Biochemist: The target is NACHT, LRR and PYD domains-containing protein 1a-like, from Percomorphaceae.

Target sequence: MIDSEETSYRFSVQGPGTYQCAVTRLVFNMTQQGQLSYRIIQWDESLLQSAGKTPAGPLYSIQCSEDAVSQLHLPHCETQPELITGGLSVVHFTDDGMSILEPLLITNTHVVVDVHHFSAFWLGVGSI

Starting minibinder: NNETVKDRFEFEGFDVEIVQDEDGEYFIVVRKDGKTYRDPVRMKLGEGLTRKLVRLMFAPLARMLIEEIKQQ

Structure prediction before any mutation:
Amino acid sequence: MIDSEETSYRFSVQGPGTYQCAVTRLVFNMTQQGQLSYRIIQWDESLLQSAGKTPAGPLYSIQCSEDAVSQLHLPHCETQPELITGGLSVVHFTDDGMSILEPLLITNTHVVVDVHHFSAFWLGVGSI
Amino acid sequence: NNETVKDRFEFEGFDVEIVQDEDGEYFIVVRKDGKTYRDPVRMKLGEGLTRKLVRLMFAPLARMLIEEIKQQ
Repeated sequence: MIDSEETSYRFSVQGPGTYQCAVTRLVFNMTQQGQLSYRIIQWDESLLQSAGKTPAGPLYSIQCSEDAVSQLHLPHCETQPELITGGLSVVHFTDDGMSILEPLLITNTHVVVDVHHFSAFWLGVGSI
Repeated sequence: NNETVKDRFEFEGFDVEIVQDEDGEYFIVVRKDGKTYRDPVRMKLGEGLTRKLVRLMFAPLARMLIEEIKQQ
């Protein structure tokens, strides 16, 4: 049995704002006070390959206060994102399965995605 | 040194190393033109993570560090 020590990142914020984790560089936008916690977990690469994708950044397991988090900015490792229109996507997992979320914006370092109304989910950046 | 290089790759002419210290925590070192930049941030990772996943976690961070260095 492999005994894994889990690293978890927890934030409790007192109001609206833009916040960044100093360790993981995840950025999140809050519309009100609330909590965000997350862990970095392993991708199921077989599942991604069946969807024609490969990982382009960490996969995050996220829990947050309902309606408190509006956007997440996910680090990615694509060196020329402006040349790959439609090449980066956000893979979203819930109890209902996998879906693809449209990025609001792709920068040199982050992919921005709308997550308001989400409270327990997995997210990661994938590439074709 | 009691540090172990776990992975090594190149971004935009910088040599990047993912290093584990003697406490088991990971950090990034980048090198270019005889200069070495050691990121002070330490990350504790769980066991059982693949080398590929570790690189996915640190590649974006290395890129951001390199961009900061370029602006100096």

Structural biologist: Every structure and effect here is computed rather than measured, by comparing predicted interfaces.

Biochemist: True or false: relative to the starting template, L61->R/E68->A is predicted to favor binding.

Structural biologist: False; it strongly disfavors predicted binding, leaving no reliable pose. In the template, binder L61 rests against target T24 and R25, and binder E68 forms a salt bridge with R25. Removing that acid while adding a positive charge nearby probably makes R25 a poor neighbor.

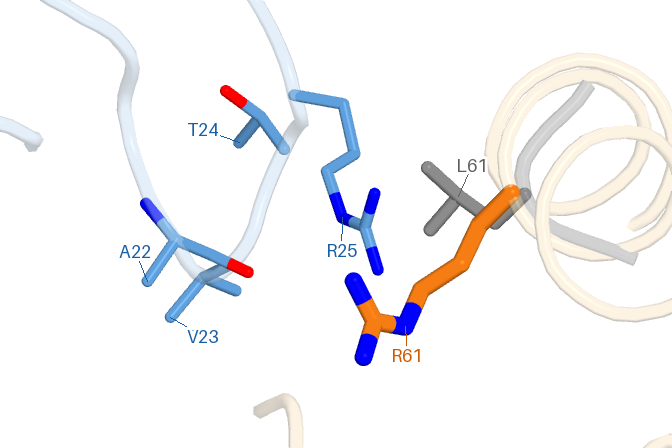
L61->R laid onto the template's pose near target T24 and R25, with the old side chain gray, the new one orange and target residues blue. Throughout, dashed lines are the polar contacts of just the one model drawn; only those that persist from model to model count as bonds in the text.

Biochemist: If we introduce R63->K, should we expect improvement?

Structural biologist: Yes, improvement is expected, and this becomes the template. Lysine keeps arginine's hydrogen bonds to the backbone of target E78 and N108, adds one to H76, and lies against H76 and C77. Its smaller charged tip may fit this loop better. Binder E67 also gains a hydrogen bond to target N108.

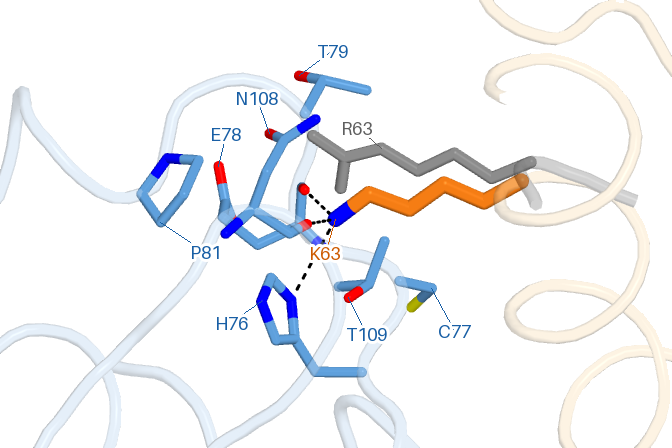
R63->K beside target H76, C77, E78 and N108.

Biochemist: Does K63->E improve the modelled complementarity?

Structural biologist: No, predicted binding worsens sharply, with no credible placement. Glutamate cannot donate lysine's hydrogen bonds, and its negative charge is probably unwelcome among the target's backbone oxygens.

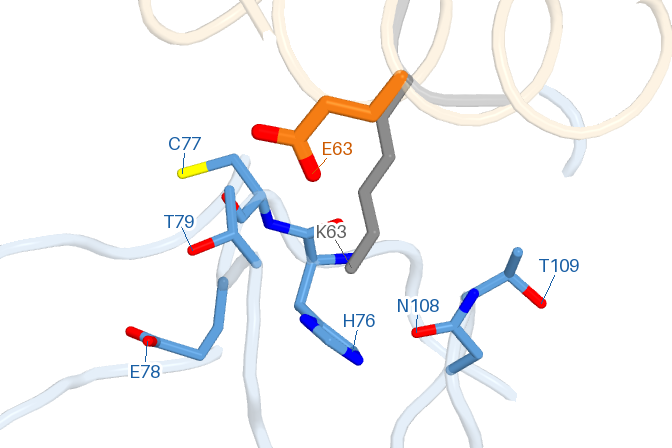
K63->E laid onto the template's pose near target H76, E78 and N108.

Biochemist: True or false: F11->Y/V41->F/L56->F/P60->A should favor binding.

Structural biologist: False; the prediction is far worse and the pose uncertain. The original residues touch target T79, V23, P55/G57 and the P75–C77 stretch, respectively. With so much packing altered together, no single mutation can be blamed.

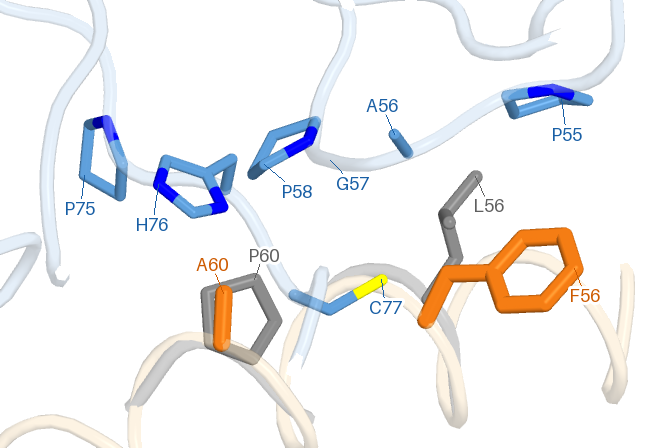
P60->A and L56->F with target P55, G57 and P75–C77.

Biochemist: Would we expect a better binder from V41->M/M64->K?

Structural biologist: No, expect a steep decline, without a dependable pose. Binder V41 touches target V23, while binder M64 nestles among target R25, P75, T109 and H110. Lysine could be repelled by R25, though its effect is not isolated.

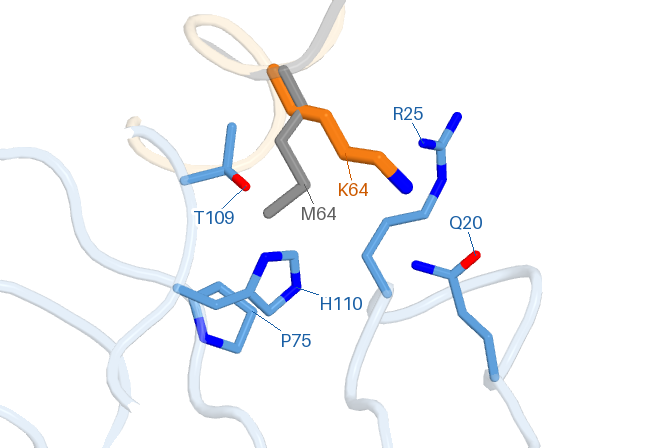
M64->K laid onto the template's pose among target R25, P75, T109 and H110.

Biochemist: Does K52->I/K63->L improve the predicted fit?

Structural biologist: No, it is much worse, and the binder finds no settled position. Hydrocarbon side chains can supply neither K52's salt bridge to target E45 nor K63's hydrogen bonds to target H76, E78 and N108. Either loss may contribute.

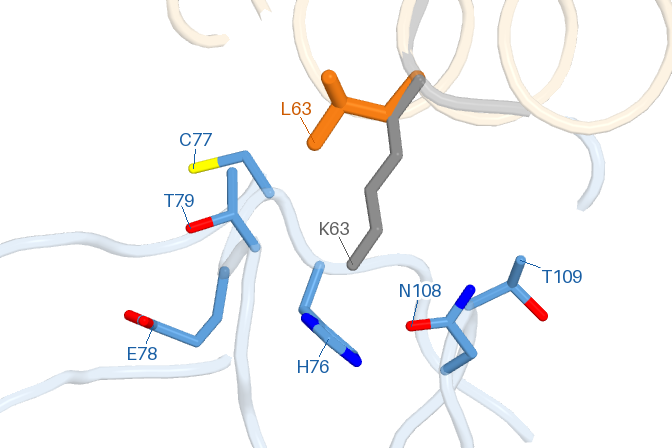
K63->L laid onto the template's pose near target H76, E78 and N108.

Biochemist: True or false: M64->T is predicted to favor binding.

Structural biologist: False; it disfavors predicted binding. Threonine retains target T109 but loses R25, P75 and H110, suggesting it is too small to fill the site. A new salt bridge from binder D39 to target R25 does not compensate.

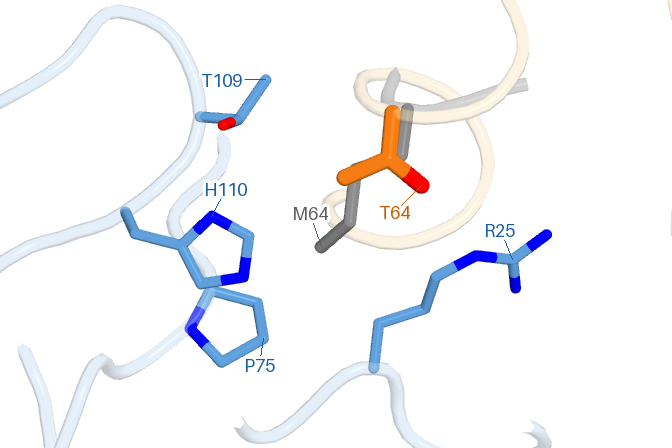
M64->T among target R25, P75, T109 and H110.

Biochemist: If we introduce F11->W/L49->F, should the binder improve?

Structural biologist: No, expect a large decline, with no trustworthy pose. In the template, binder F11 leans on target T79, and binder L49 has no consistent partner. Either larger side chain could be responsible.

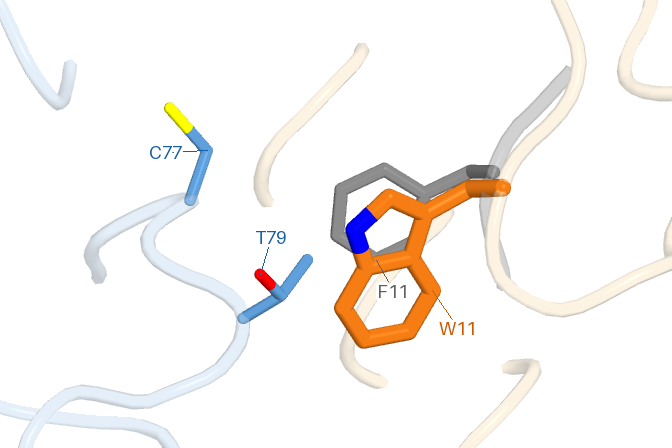
F11->W laid onto the template's pose near target C77 and T79.

Biochemist: Does L49->F/L53->Q improve the modelled complementarity?

Structural biologist: Yes, predicted binding improves, making this the template. F49 reaches target I41 and Q42, while Q53 trades leucine's packing on target Q42 for contact with W43 and a hydrogen bond to its backbone. An amide seems suited to that accessible backbone, though the mutations share the credit. F49's acceptance also casts suspicion on W11 in the previous mutant.

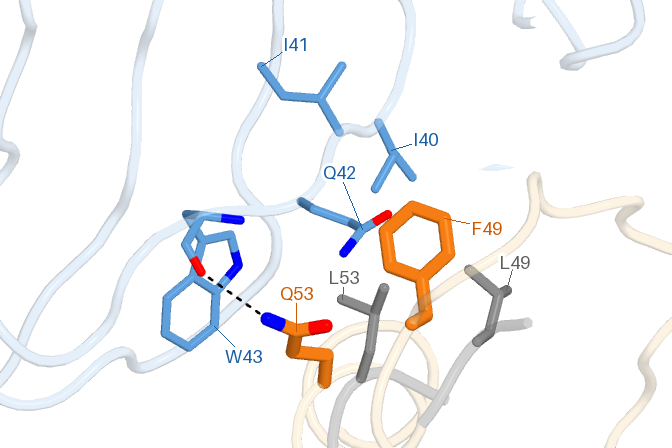
L53->Q and L49->F beside target I41, Q42 and W43.

Biochemist: True or false: P60->Y should favor binding.

Structural biologist: False; predicted binding declines. Tyrosine keeps proline's contacts with target P75–C77, reaches P58 and hydrogen-bonds to the T24 backbone. However, binder L61 loses target T24 and R25, and binder K52 loses its bridge to E45. The bulky ring may displace the binder's helix.

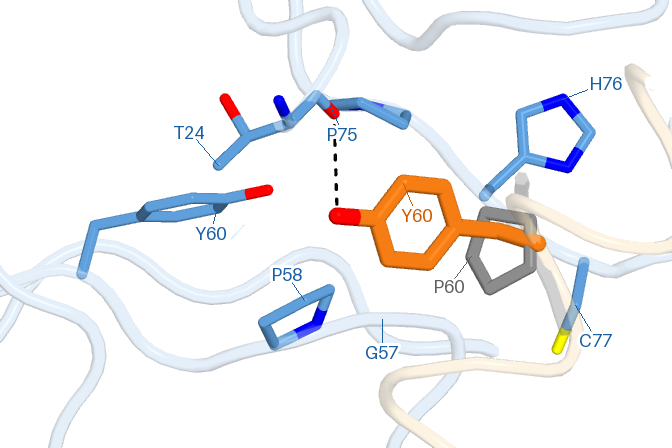
P60->Y with target T24, P58 and P75–C77.

Biochemist: Should we expect improvement from P60->Y/K63->R?

Structural biologist: No, expect a severe decline and an unresolved pose. Binder P60 and K63 both touch target C77, so enlarging both may crowd that loop. Arginine was tolerated beside proline, but here it deepens tyrosine's penalty.

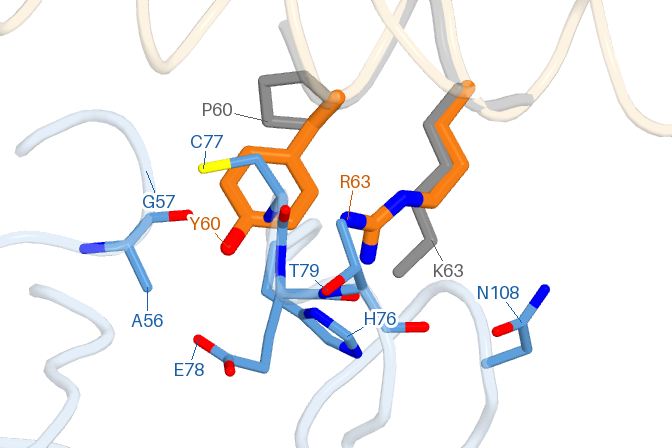
P60->Y/K63->R laid onto the template's pose near target H76, C77, E78 and N108.

Biochemist: Does F11->L/K44->R/A59->F/M64->F improve the predicted fit?

Structural biologist: No, it worsens greatly, with no convincing pose. Binder F11 touches target T79, and binder K44 makes a backbone hydrogen bond to T7. Phenylalanines may overfill A59's space against target C77 or M64's beside P75 and H110, but the causes are inseparable.

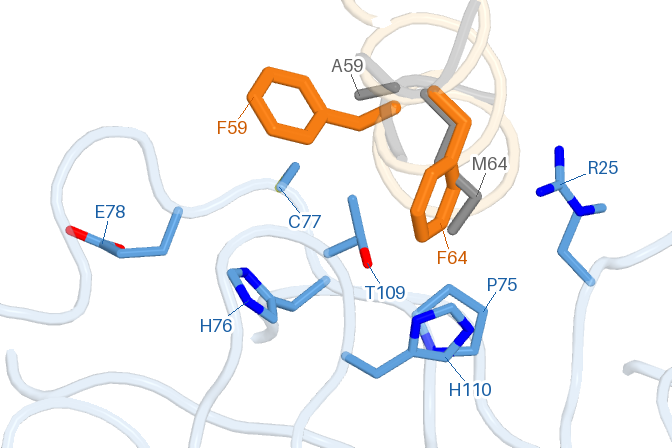
M64->F and A59->F laid onto the template's pose near target R25, P75, C77 and H110.

Biochemist: True or false: E47->R/A59->I is predicted to favor binding.

Structural biologist: False; it strongly disfavors predicted binding, and no reliable pose emerges. Binder E47 only grazes target Q42, whereas binder A59 sits against target C77. Crowding at 59 is again plausible, although the charge reversal could matter too.

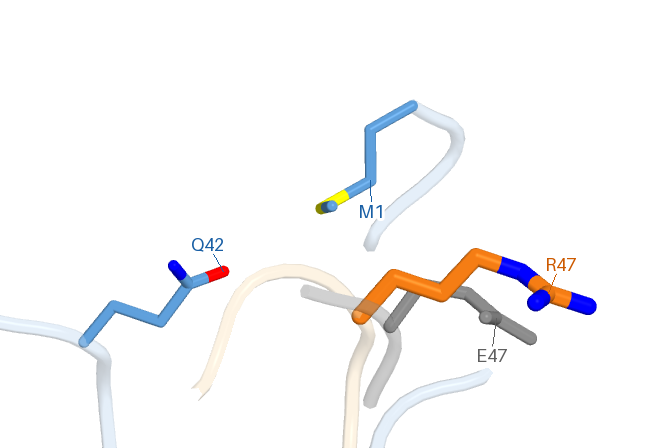
E47->R laid onto the template's pose near target M1 and Q42.

Biochemist: If we introduce L61->K/E68->T, should we expect a gain?

Structural biologist: No, expect a decline, with a different pose. Both positions leave target R25: K61 now touches target T54, and T68 hydrogen-bonds to target Q49. As in the first mutant, adding positive charge and removing the acid seems to undermine the original placement.

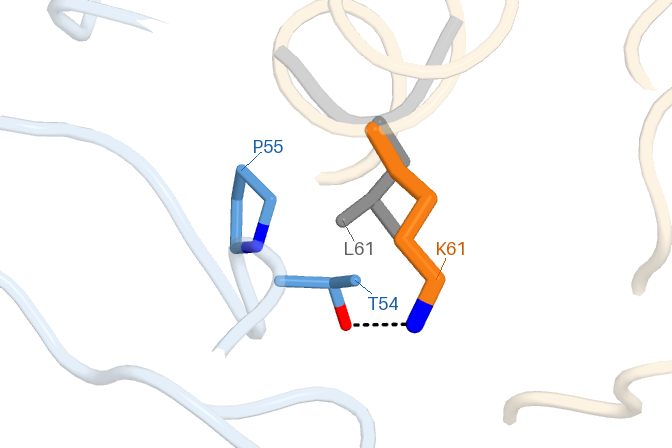
L61->K with the old binder laid onto the new pose, near target T54 and P55.

Biochemist: Does P60->L improve the modelled complementarity?

Structural biologist: No, predicted binding worsens. Leucine keeps target P75 and gains P58 but gives up H76 and C77, while binder L61 loses target R25. Together with tyrosine's result, this suggests that compact proline lets the helix sit closer.

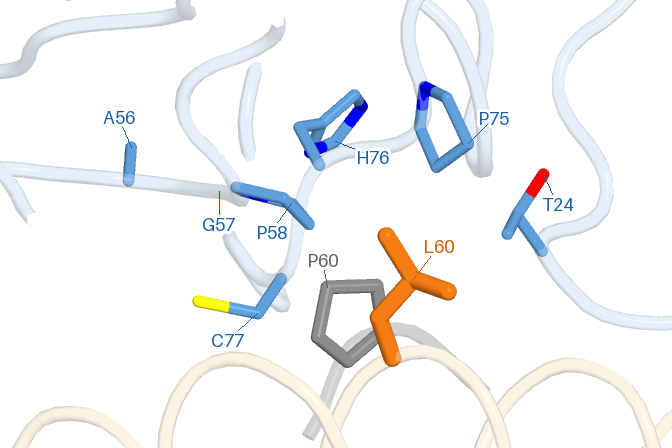
P60->L with target P58 and P75–C77.

Biochemist: True or false: E68->Y should favor binding.

Structural biologist: False; predicted binding suffers badly, and the pose becomes uncertain. Neutral tyrosine cannot reproduce the salt bridge to target R25. This lone mutation suggests that losing E68 could account for much of the trouble in the 61/68 double mutants.

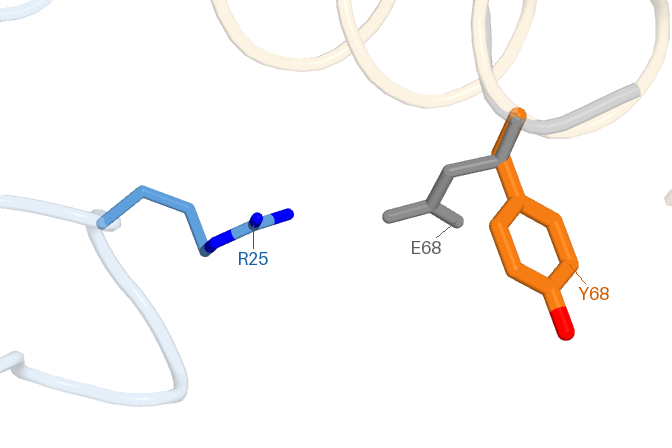
E68->Y laid onto the template's pose beside target R25.

Biochemist: Would we expect F11->Y/V41->P/E47->D/L56->F to help?

Structural biologist: No, expect a decline. Y11 and P41 retain target T79 and V23, D47 gains a backbone hydrogen bond to Q42, and F56 keeps P55 while exchanging W43 for G57. Binder K44 gains a salt bridge to target E6 as K52 loses its bridge to E45. These trades identify no clear culprit.

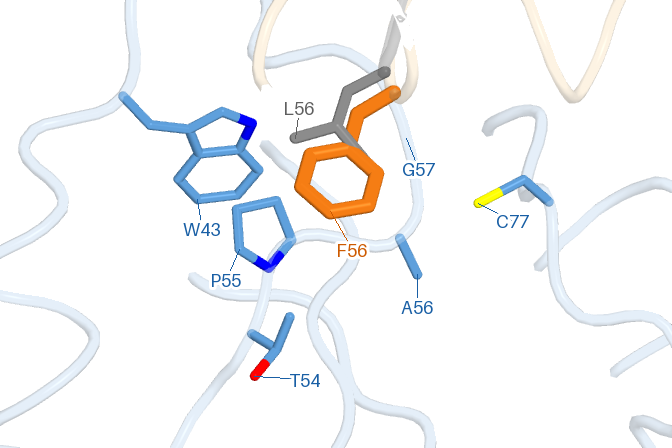
L56->F near target W43, P55 and G57.

Biochemist: Does M43->L/M57->V improve the predicted fit?

Structural biologist: Yes, predicted binding improves, and this becomes the template. L43 keeps target V23 but drops T24; V57 keeps target I40 but drops P58. Binder L45 now reaches I40 too. Shorter, less flexible side chains may settle better on this hydrophobic patch, though contacts alone hardly explain the gain.

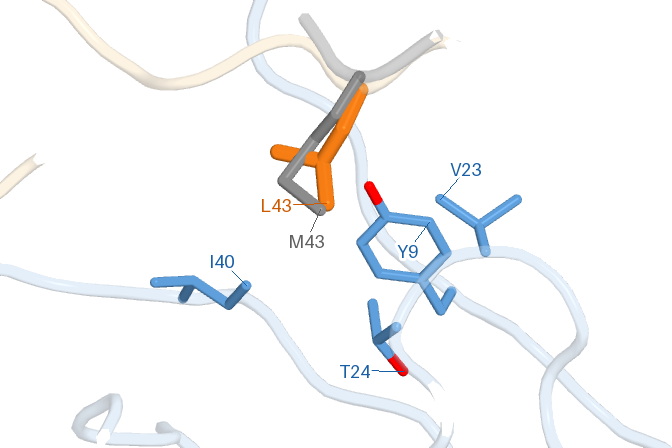
M43->L near target V23, T24 and I40.

Biochemist: True or false: E12->L/D23->N/G48->D/M64->I is predicted to favor binding.

Structural biologist: True; predicted binding improves, and all these mutations are kept. L12 adds packing against target T79, and I64 preserves methionine's contacts with R25, P75, T109 and H110. D48 retains the backbone hydrogen bond to target Q42, while binder N23 makes no lasting contact. The gain, which no mutation can claim alone, comes despite binder E47 approaching the similarly charged target E5.

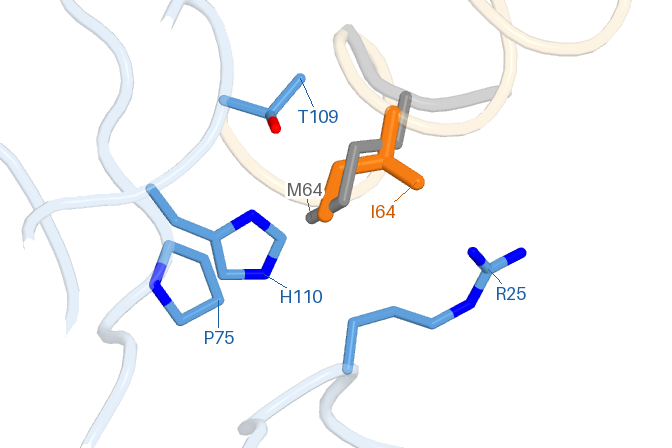
M64->I among target R25, P75, T109 and H110.

Biochemist: Which design is best overall?

Structural biologist: That last mutant, which is predicted to be far better than the start and has a confidently modelled interface. It carries E12->L/D23->N/M43->L/G48->D/L49->F/L53->Q/M57->V/R63->K/M64->I.

Final sequence: NNETVKDRFEFLGFDVEIVQDENGEYFIVVRKDGKTYRDPVRLKLGEDFTRKQVRLVFAPLAKILIEEIKQQ

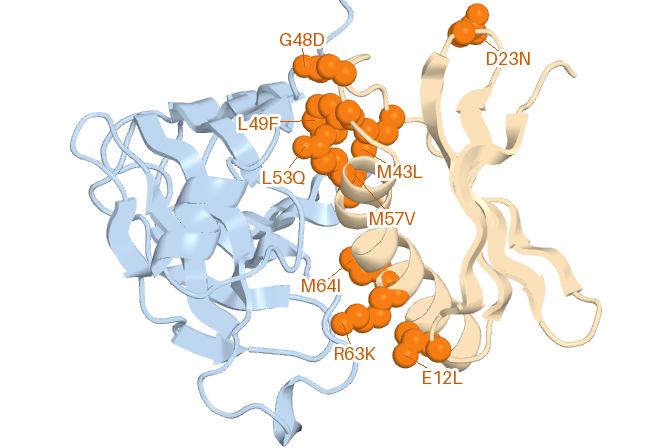
The final complex, with the target pale blue, the binder pale orange and side chains differing from the start as orange spheres.

Biochemist: What does this target want from a binder?

Structural biologist: The predictions favor a closely seated helix with lysine at 63, donating hydrogen bonds to target H76, E78 and N108, and glutamate at 68, paired with target R25. Around them they favor compact proline at 60 against target P75–C77, leucine at 61 against T24 and R25, and isoleucine or methionine at 64, filling the site by P75 and H110.

With evidence only from combined mutations, they also favor binder F49 and Q53 near target Q42, and aliphatic side chains at binder 12, 43 and 57 against target T79, V23 and I40, respectively.

They argue against an acid at 63, losing the acid at 68, enlarging 60 or shrinking 64 to threonine. More tentatively, they discourage bulk at 59, tryptophan at 11 and positive charge at 61 or 64, near target R25.